# Swapping residues in a nanobody against Apilactobacillus acylphosphatase

Target, acylphosphatase from Apilactobacillus: MKQTVKFIIKGKVQGVGFRWSTKNWADKINVKGYVQNLSDGSVKIVANIKDVNSFINGIKSLNNPFINIINIDYTLLNYKEYKTFSIKI

Starting nanobody, numbered sequentially: QVQLVESGGGLVQAGGSLRLSCTASGRTISGFRVAWFRQAPGKERDRVSAISSDGGTTWYHDSVKGRFTISRDNAKNTVYLQMNSLKPEDTAVYYCAALKLLSGYADPFELYWGQGTQVTVSS

Structure prediction before any mutation:
Amino acid sequence: MKQTVKFIIKGKVQGVGFRWSTKNWADKINVKGYVQNLSDGSVKIVANIKDVNSFINGIKSLNNPFINIINIDYTLLNYKEYKTFSIKI
Amino acid sequence: QVQLVESGGGLVQAGGSLRLSCTASGRTISGFRVAWFRQAPGKERDRVSAISSDGGTTWYHDSVKGRFTISRDNAKNTVYLQMNSLKPEDTAVYYCAALKLLSGYADPFELYWGQGTQVTVSS
């Protein structure tokens, strides 16, 4: 059963192509939602997914050597179905 | 377009040293962040070291700190990885990658990979 999950990702994750890498990967595995830089230097991802741990492992395995993730926190949100995966400002 | 070519790999006994080079052609490497990766047979590709475009910031994986040194010479369009005190566990194909952030919305970037150079450390 799909859920809507918010992820907050901390580390060297802005200005290193993380949002583009995330979008490319999400499109490839057909995950819908969005990715957004936050003003505190972290990145927010909101996604419709079935398996949180699988999604976290995928994010850690992005093929971009310049990303350095220190911490990922997540929270369940009220369900909202997304039709695409987008990059938000 | 940037082409990256790694060189300097080979067979070396444990405790020995090698210097890898990653040379760019087509465009200058200045403005690019550069990282070294390695991949041993049957394993995932691991990040080894990275250097900022101006050379002022470096990063090392804990398993290589104190043994490996990354440096760059923009005039020669080359990034180096000096590998000292080599161990059999360092055996892998070593790849360089270069990333340049472009001006624009949402972190557009160019990313290029080399074809790799084999490093083999015998005991």

All structures and binding effects here were computed, and none was measured.

## Candidate 1: A106→G

This swap removed a methyl group from the binder's CDR3. The starting design, the first reference, could not be placed reliably on the target, so A106 had no contacts to assign. Once the binder acquired A106→G, the complex was predicted to be more stable, and this became the reference.

G106 formed a backbone-to-backbone hydrogen bond with target W20. Glycine probably gave the loop the room or flexibility to approach that helix.

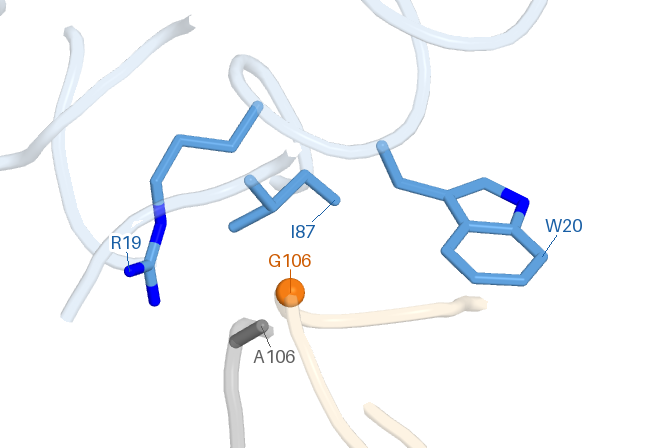
A106→G beside target R19, W20 and I87, with the old side chain gray, the new residue orange and the target blue. In every panel, a dashed line is a polar contact in that particular model; the text goes by what most predictions agree on, which may be fewer bonds.

## Candidate 2: L101→Y

L101 in CDR3 rested against target G15. With L101→Y present, predicted binding appeared greatly diminished, and the swap was dropped.

No trustworthy pose emerged, so contacts could not explain the loss. The ring may have been too bulky or rigid to sit against this target loop.

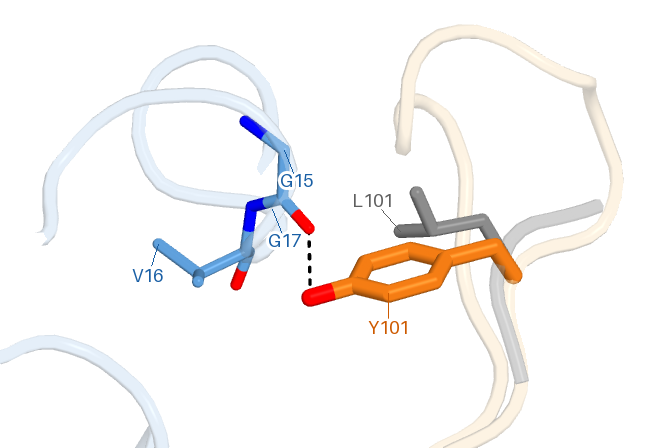
L101→Y near target G15, V16 and G17.

## Candidate 3: Y105→V

Y105 in CDR3 lay against target I87 and I89 and hydrogen-bonded to the I87 backbone. The computed consequence of Y105→V was a large improvement in binding, and it joined G106 in the reference.

Valine kept only the packing against I87, so the contacts alone did not explain the gain. Perhaps a compact hydrophobic side chain let the rest of the loop settle better.

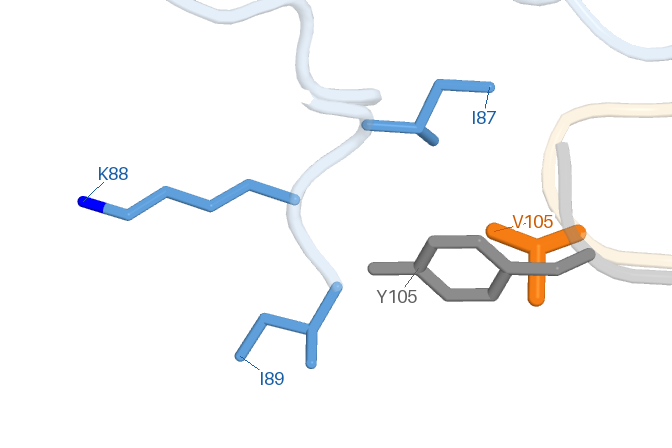
Y105→V beside target I87, K88 and I89.

## Candidate 4: R33→I

R33 in CDR1 hydrogen-bonded to the backbone of target G15 and leaned on target F66. Under R33→I, the modelled interface became weaker, so arginine stayed.

Isoleucine still touched F66 but had no side-chain donor for G15. Losing that bond was the likely cost.

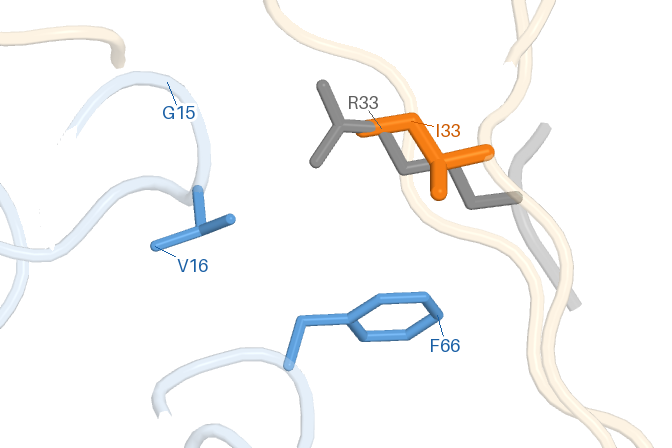
R33→I with target G15, V16 and F66.

## Candidate 5: G106→A and P108→G

Both CDR3 residues engaged target W20, G106 through its backbone and P108 through its ring. Given G106→A and P108→G, the complex was expected to be far less stable, and neither was kept.

The binder no longer had a dependable pose. Restoring alanine may have undone the first gain, and removing proline may have loosened the loop, but their effects could not be separated.

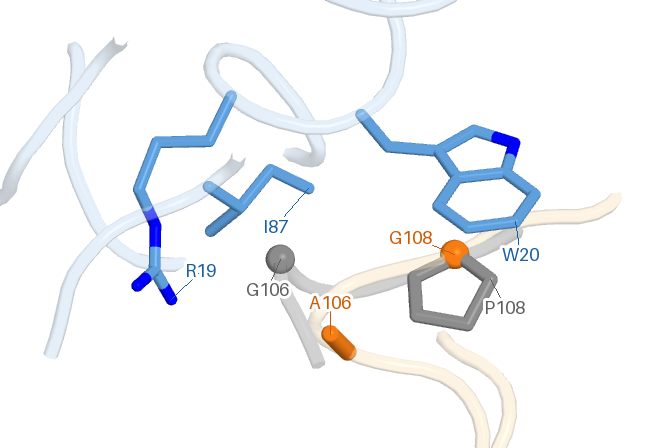
G106→A and P108→G laid onto the reference pose, near target R19, W20 and I87.

## Candidate 6: A97→P and F109→Y

In CDR3, A97 touched target F66, while F109 sat against target G17, W20 and N64. In the presence of A97→P and F109→Y, predicted binding appeared enhanced, and both entered the reference.

P97 now met target P65. Y109 kept the ring's contacts and added hydrogen bonds to target S21 and N64, and the binder's framework R47 came to rest on target N68. A hydroxyl finding polar partners was a plausible reason, though proline may also have helped by shaping the loop's base.

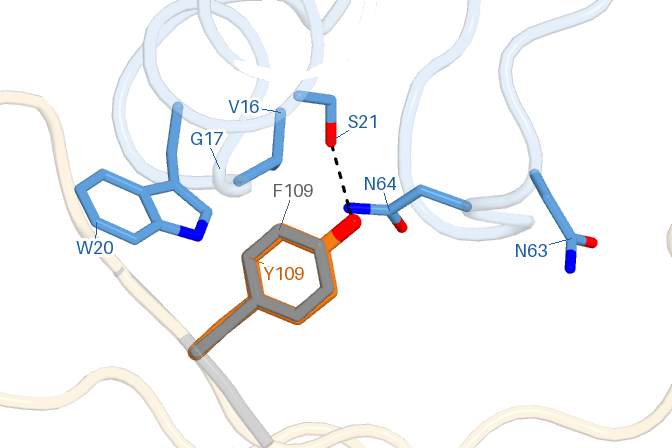
F109→Y among target G17, W20, S21 and N64.

## Candidate 7: R33→K and L101→H

Binder R33 bridged target G15 and F66, and binder L101 now covered both G15 and V16 of the target. As for R33→K with L101→H, computed binding worsened sharply, and the reference stood.

Lysine kept F66 but missed the G15 hydrogen bond, suggesting that positive charge could not replace arginine's reach and geometry. The more polar histidine held only V16, while binder D107 gained contact with G15. Either swap could have driven the loss.

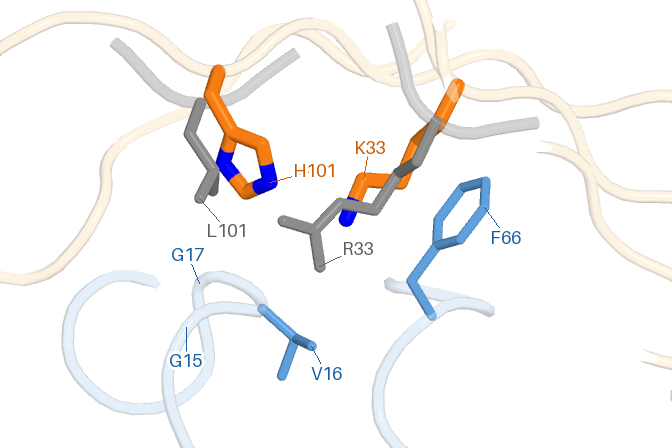
R33→K and L101→H around target G15, V16, G17 and F66.

## Candidate 8: L101→E and G106→L

Binder L101 lay on target G15 and V16, and binder G106 bonded to the backbone of target W20. Under L101→E and G106→L, the interface was predicted to become much weaker, and both were discarded.

The placement was too uncertain to read contacts from. A charge at a nonpolar contact and bulk at a close backbone approach were both plausible causes.

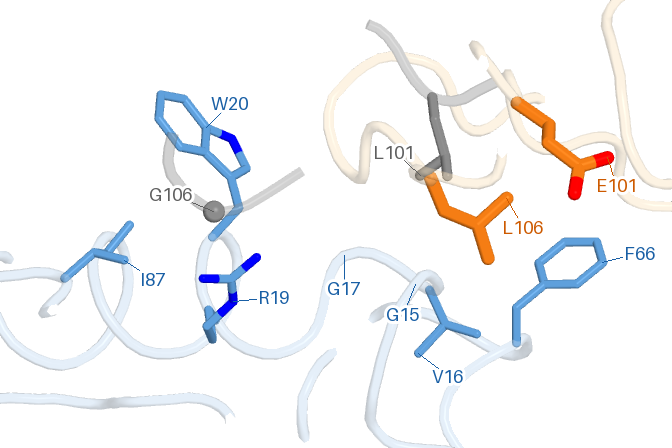
L101→E and G106→L overlaid on the reference pose, with target G15, V16, R19, W20 and I87.

## Candidate 9: R33→I and P108→G

Binder R33 held target G15 and F66, and binder P108 rested on target W20. When the binder took on R33→I and P108→G, the modelled complex was far less stable, so the reference was unchanged.

I33 retained only F66, G108 just grazed W20, and binder V105 lost target I87. R33→I alone had cost less, which hinted that the proline mattered too, although that comparison used an earlier reference.

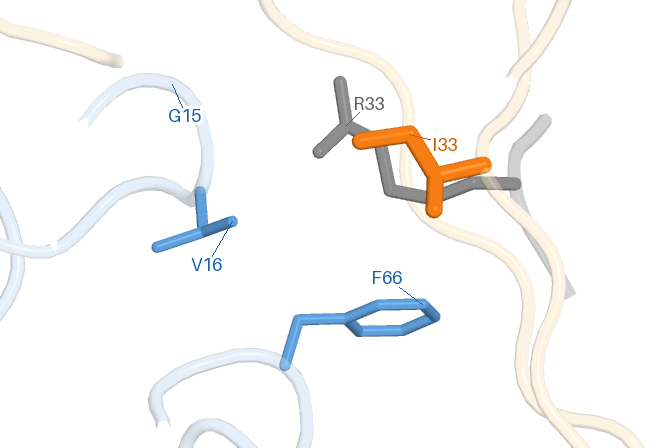
R33→I, one swap of this pair, near target G15, V16 and F66.

## Candidate 10: R33→F

An aromatic ring replaced the CDR1 arginine that linked target G15 and F66. With R33→F in place, computed binding appeared diminished, and the swap was not kept.

Like isoleucine, phenylalanine touched F66 without bonding to G15. Hydrophobic contact apparently did only part of arginine's job.

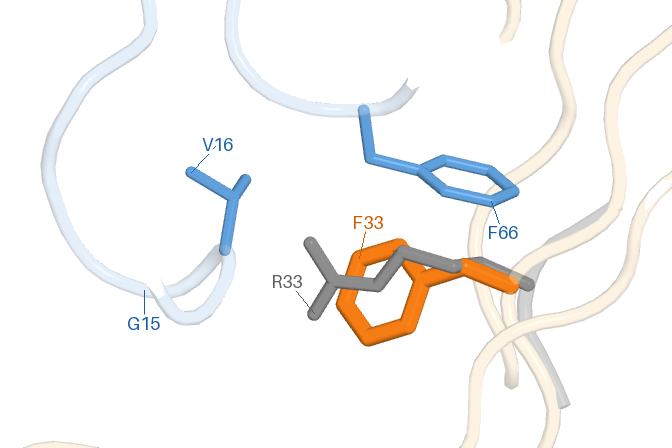
R33→F facing target G15, V16 and F66.

## Candidate 11: A98→G and L99→F

In CDR3, A98 brushed target F66 and L99 packed against it. The predicted result of A98→G with L99→F was worse binding, and neither was carried forward.

G98 had no lasting target contact, while F99 reached target V16 as well as F66. The larger ring may have crowded the site, or glycine may have made the loop's base too flexible.

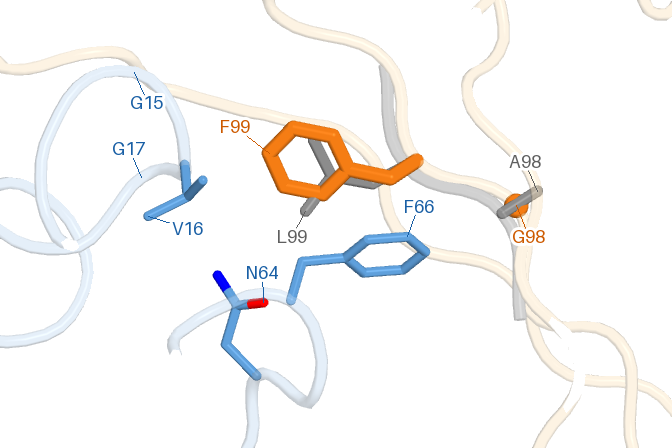
A98→G and L99→F near target V16, N64 and F66.

## Candidate 12: D107→E and L111→M

In CDR3, D107 formed a salt bridge with target R19, and L111 sat on target P65 and F66. Under D107→E and L111→M, the computed interface became far weaker, and the reference remained.

E107 lost the salt bridge, instead touching target G15 and hydrogen-bonding to its backbone. M111 kept leucine's partners and added target N64. The longer acid may have been badly spaced for R19, though methionine could have shared the blame.

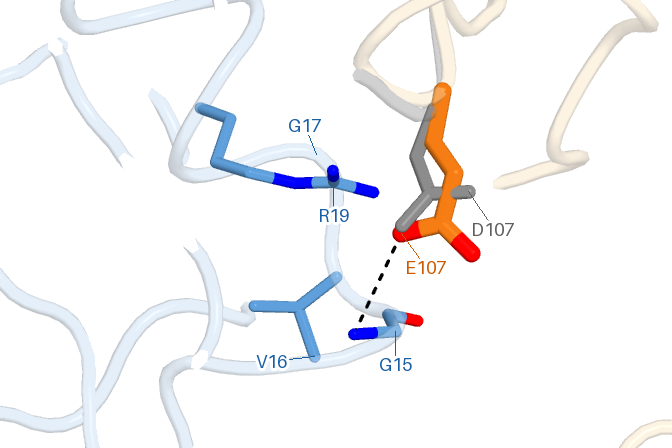
D107→E beside target G15, V16, G17 and R19.

## Candidate 13: S103→P

S103 in CDR3 made no consistent contact with the target. After S103→P, the complex was predicted to be about as stable as before, and the reference kept serine.

Proline did not engage the target either. The loop seemed to tolerate a backbone restraint at this position.

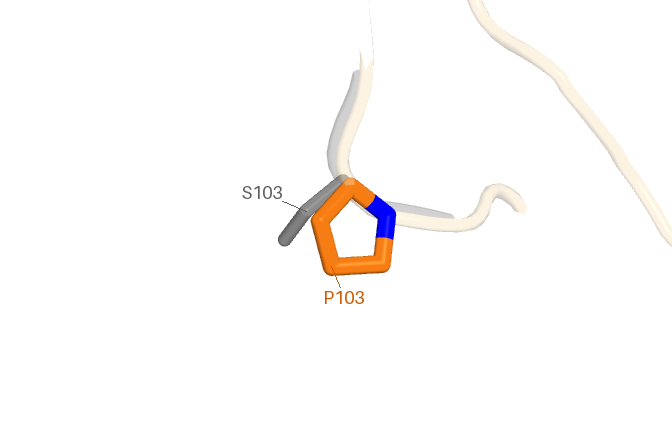
S103→P, with no target residue close enough to be drawn.

## Candidate 14: L101→S

This swap shortened the CDR3 leucine that covered target G15 and V16. In the presence of L101→S, modelled binding appeared severely reduced, and leucine stayed.

Serine made no stable contact, and a new one between binder D107 and target G15 did not compensate. Together with the tyrosine result, this suggested a need for a medium-sized hydrophobic side chain.

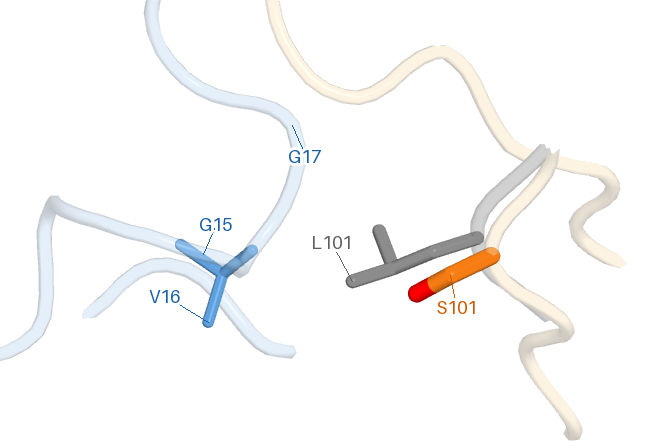
L101→S next to target G15, V16 and G17.

## Candidate 15: D107→S and Y109→S

Binder D107 paired with target R19, while binder Y109 lay against target G17, W20 and N64 and bonded to S21 and N64. The consequence of D107→S with Y109→S was much worse predicted binding, so both were dropped.

Both serines merely skimmed G17 and W20, and S107 only grazed R19. Binder G106 also lost its bond to W20, although binder L99 and L111 picked up target V16 and N64, respectively. The short side chains probably left CDR3 poorly anchored to the helix.

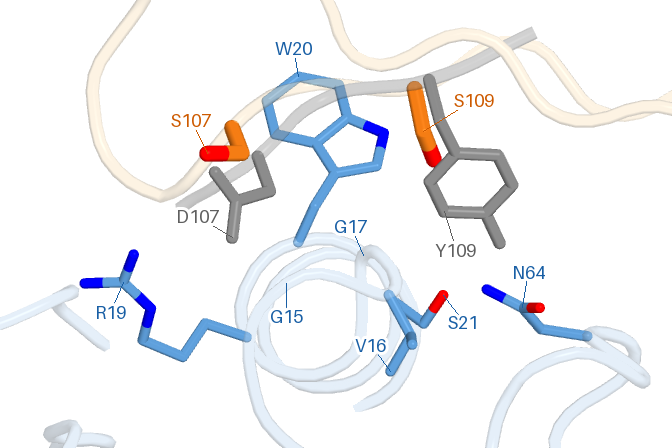
D107→S and Y109→S among target G17, R19, W20, S21 and N64.

## Candidate 16: L99→Y

L99 in CDR3 pressed against target F66. Under L99→Y, the interface was expected to become much weaker, and the swap was set aside.

Tyrosine touched target V16 and F66 and hydrogen-bonded to the backbones of target V16 and G17. However, binder R33 lost its bond to target G15, which bonded to binder D107 instead. The ring may have disrupted an arrangement worth more than the bonds it added.

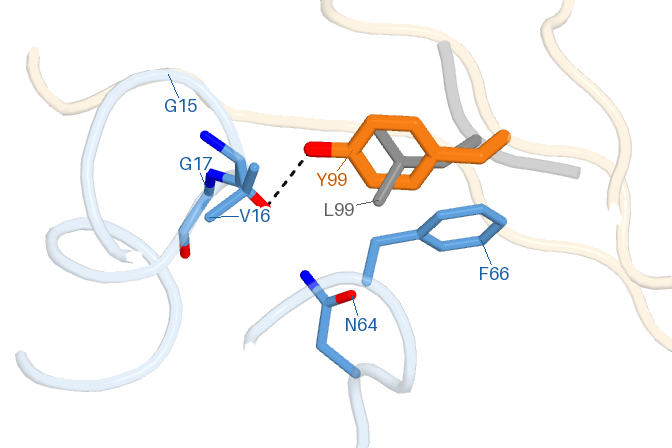
L99→Y with target G15, V16, G17 and F66.

## Candidate 17: R33→L and G106→N

Binder R33 bonded to target G15 and touched target F66, while binder G106 bonded to target W20. Once the binder carried R33→L and G106→N, the computed complex was far less stable, and neither was kept.

Leucine retained only F66. N106 lay against target W20 and I87 without the backbone bond, and binder V105 lost I87. Both missing hydrogen bonds likely contributed, in unknown proportions.

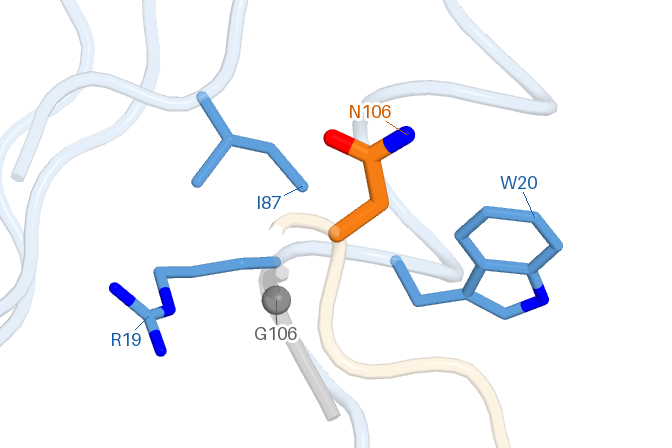
G106→N near target R19, W20 and I87.

## The resulting design and what the target wanted

The best design was candidate 6, carrying A97→P, Y105→V, A106→G and F109→Y. It was predicted to bind far better than the start, with a confidently modelled interface.

Final sequence: QVQLVESGGGLVQAGGSLRLSCTASGRTISGFRVAWFRQAPGKERDRVSAISSDGGTTWYHDSVKGRFTISRDNAKNTVYLQMNSLKPEDTAVYYCPALKLLSGVGDPYELYWGQGTQVTVSS

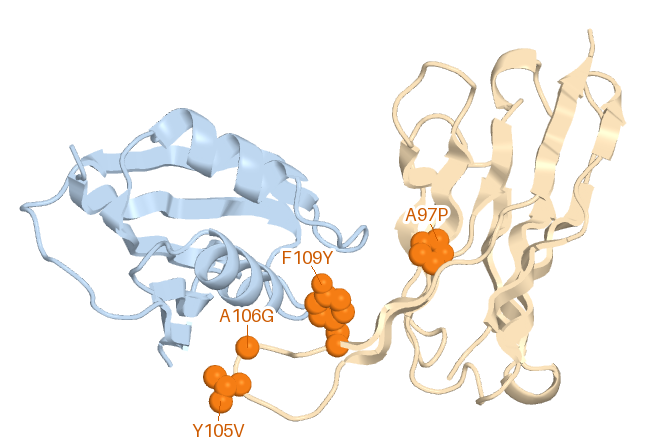
The whole final complex, with the target pale blue, the binder pale orange and side chains that differ from the start as orange spheres.

The predictions favored a binder that gripped a target helix and the loops beside it. At the helix, target R19, W20 and S21 were served by glycine at binder position 106 for a backbone bond, aspartate at 107 for the salt bridge, proline at 108 for packing, and tyrosine at 109 for packing and hydrogen bonds. The evidence for 107 to 109 came only from paired swaps. Nearby, target I87 was better matched by a compact valine at 105 than by tyrosine.

At target G15 and V16, the predictions favored arginine at 33 to reach the backbone and leucine at 101 for nonpolar contact. Target P65 and F66 were surrounded by the binder's hydrophobic A35, F37, P97, L99, L111 and W113, while binder R47 bonded to the backbones of target P65 and I67. Positions 35, 37, 47 and 113 were never varied.

The predictions argued against replacing R33, adding a side chain at 106, putting aromatic rings at 99 or 101, making 101 polar, or trimming 107 to 109. Extra contacts were a poor guide on their own, since several candidates gained some while losing established ones and were predicted to bind worse.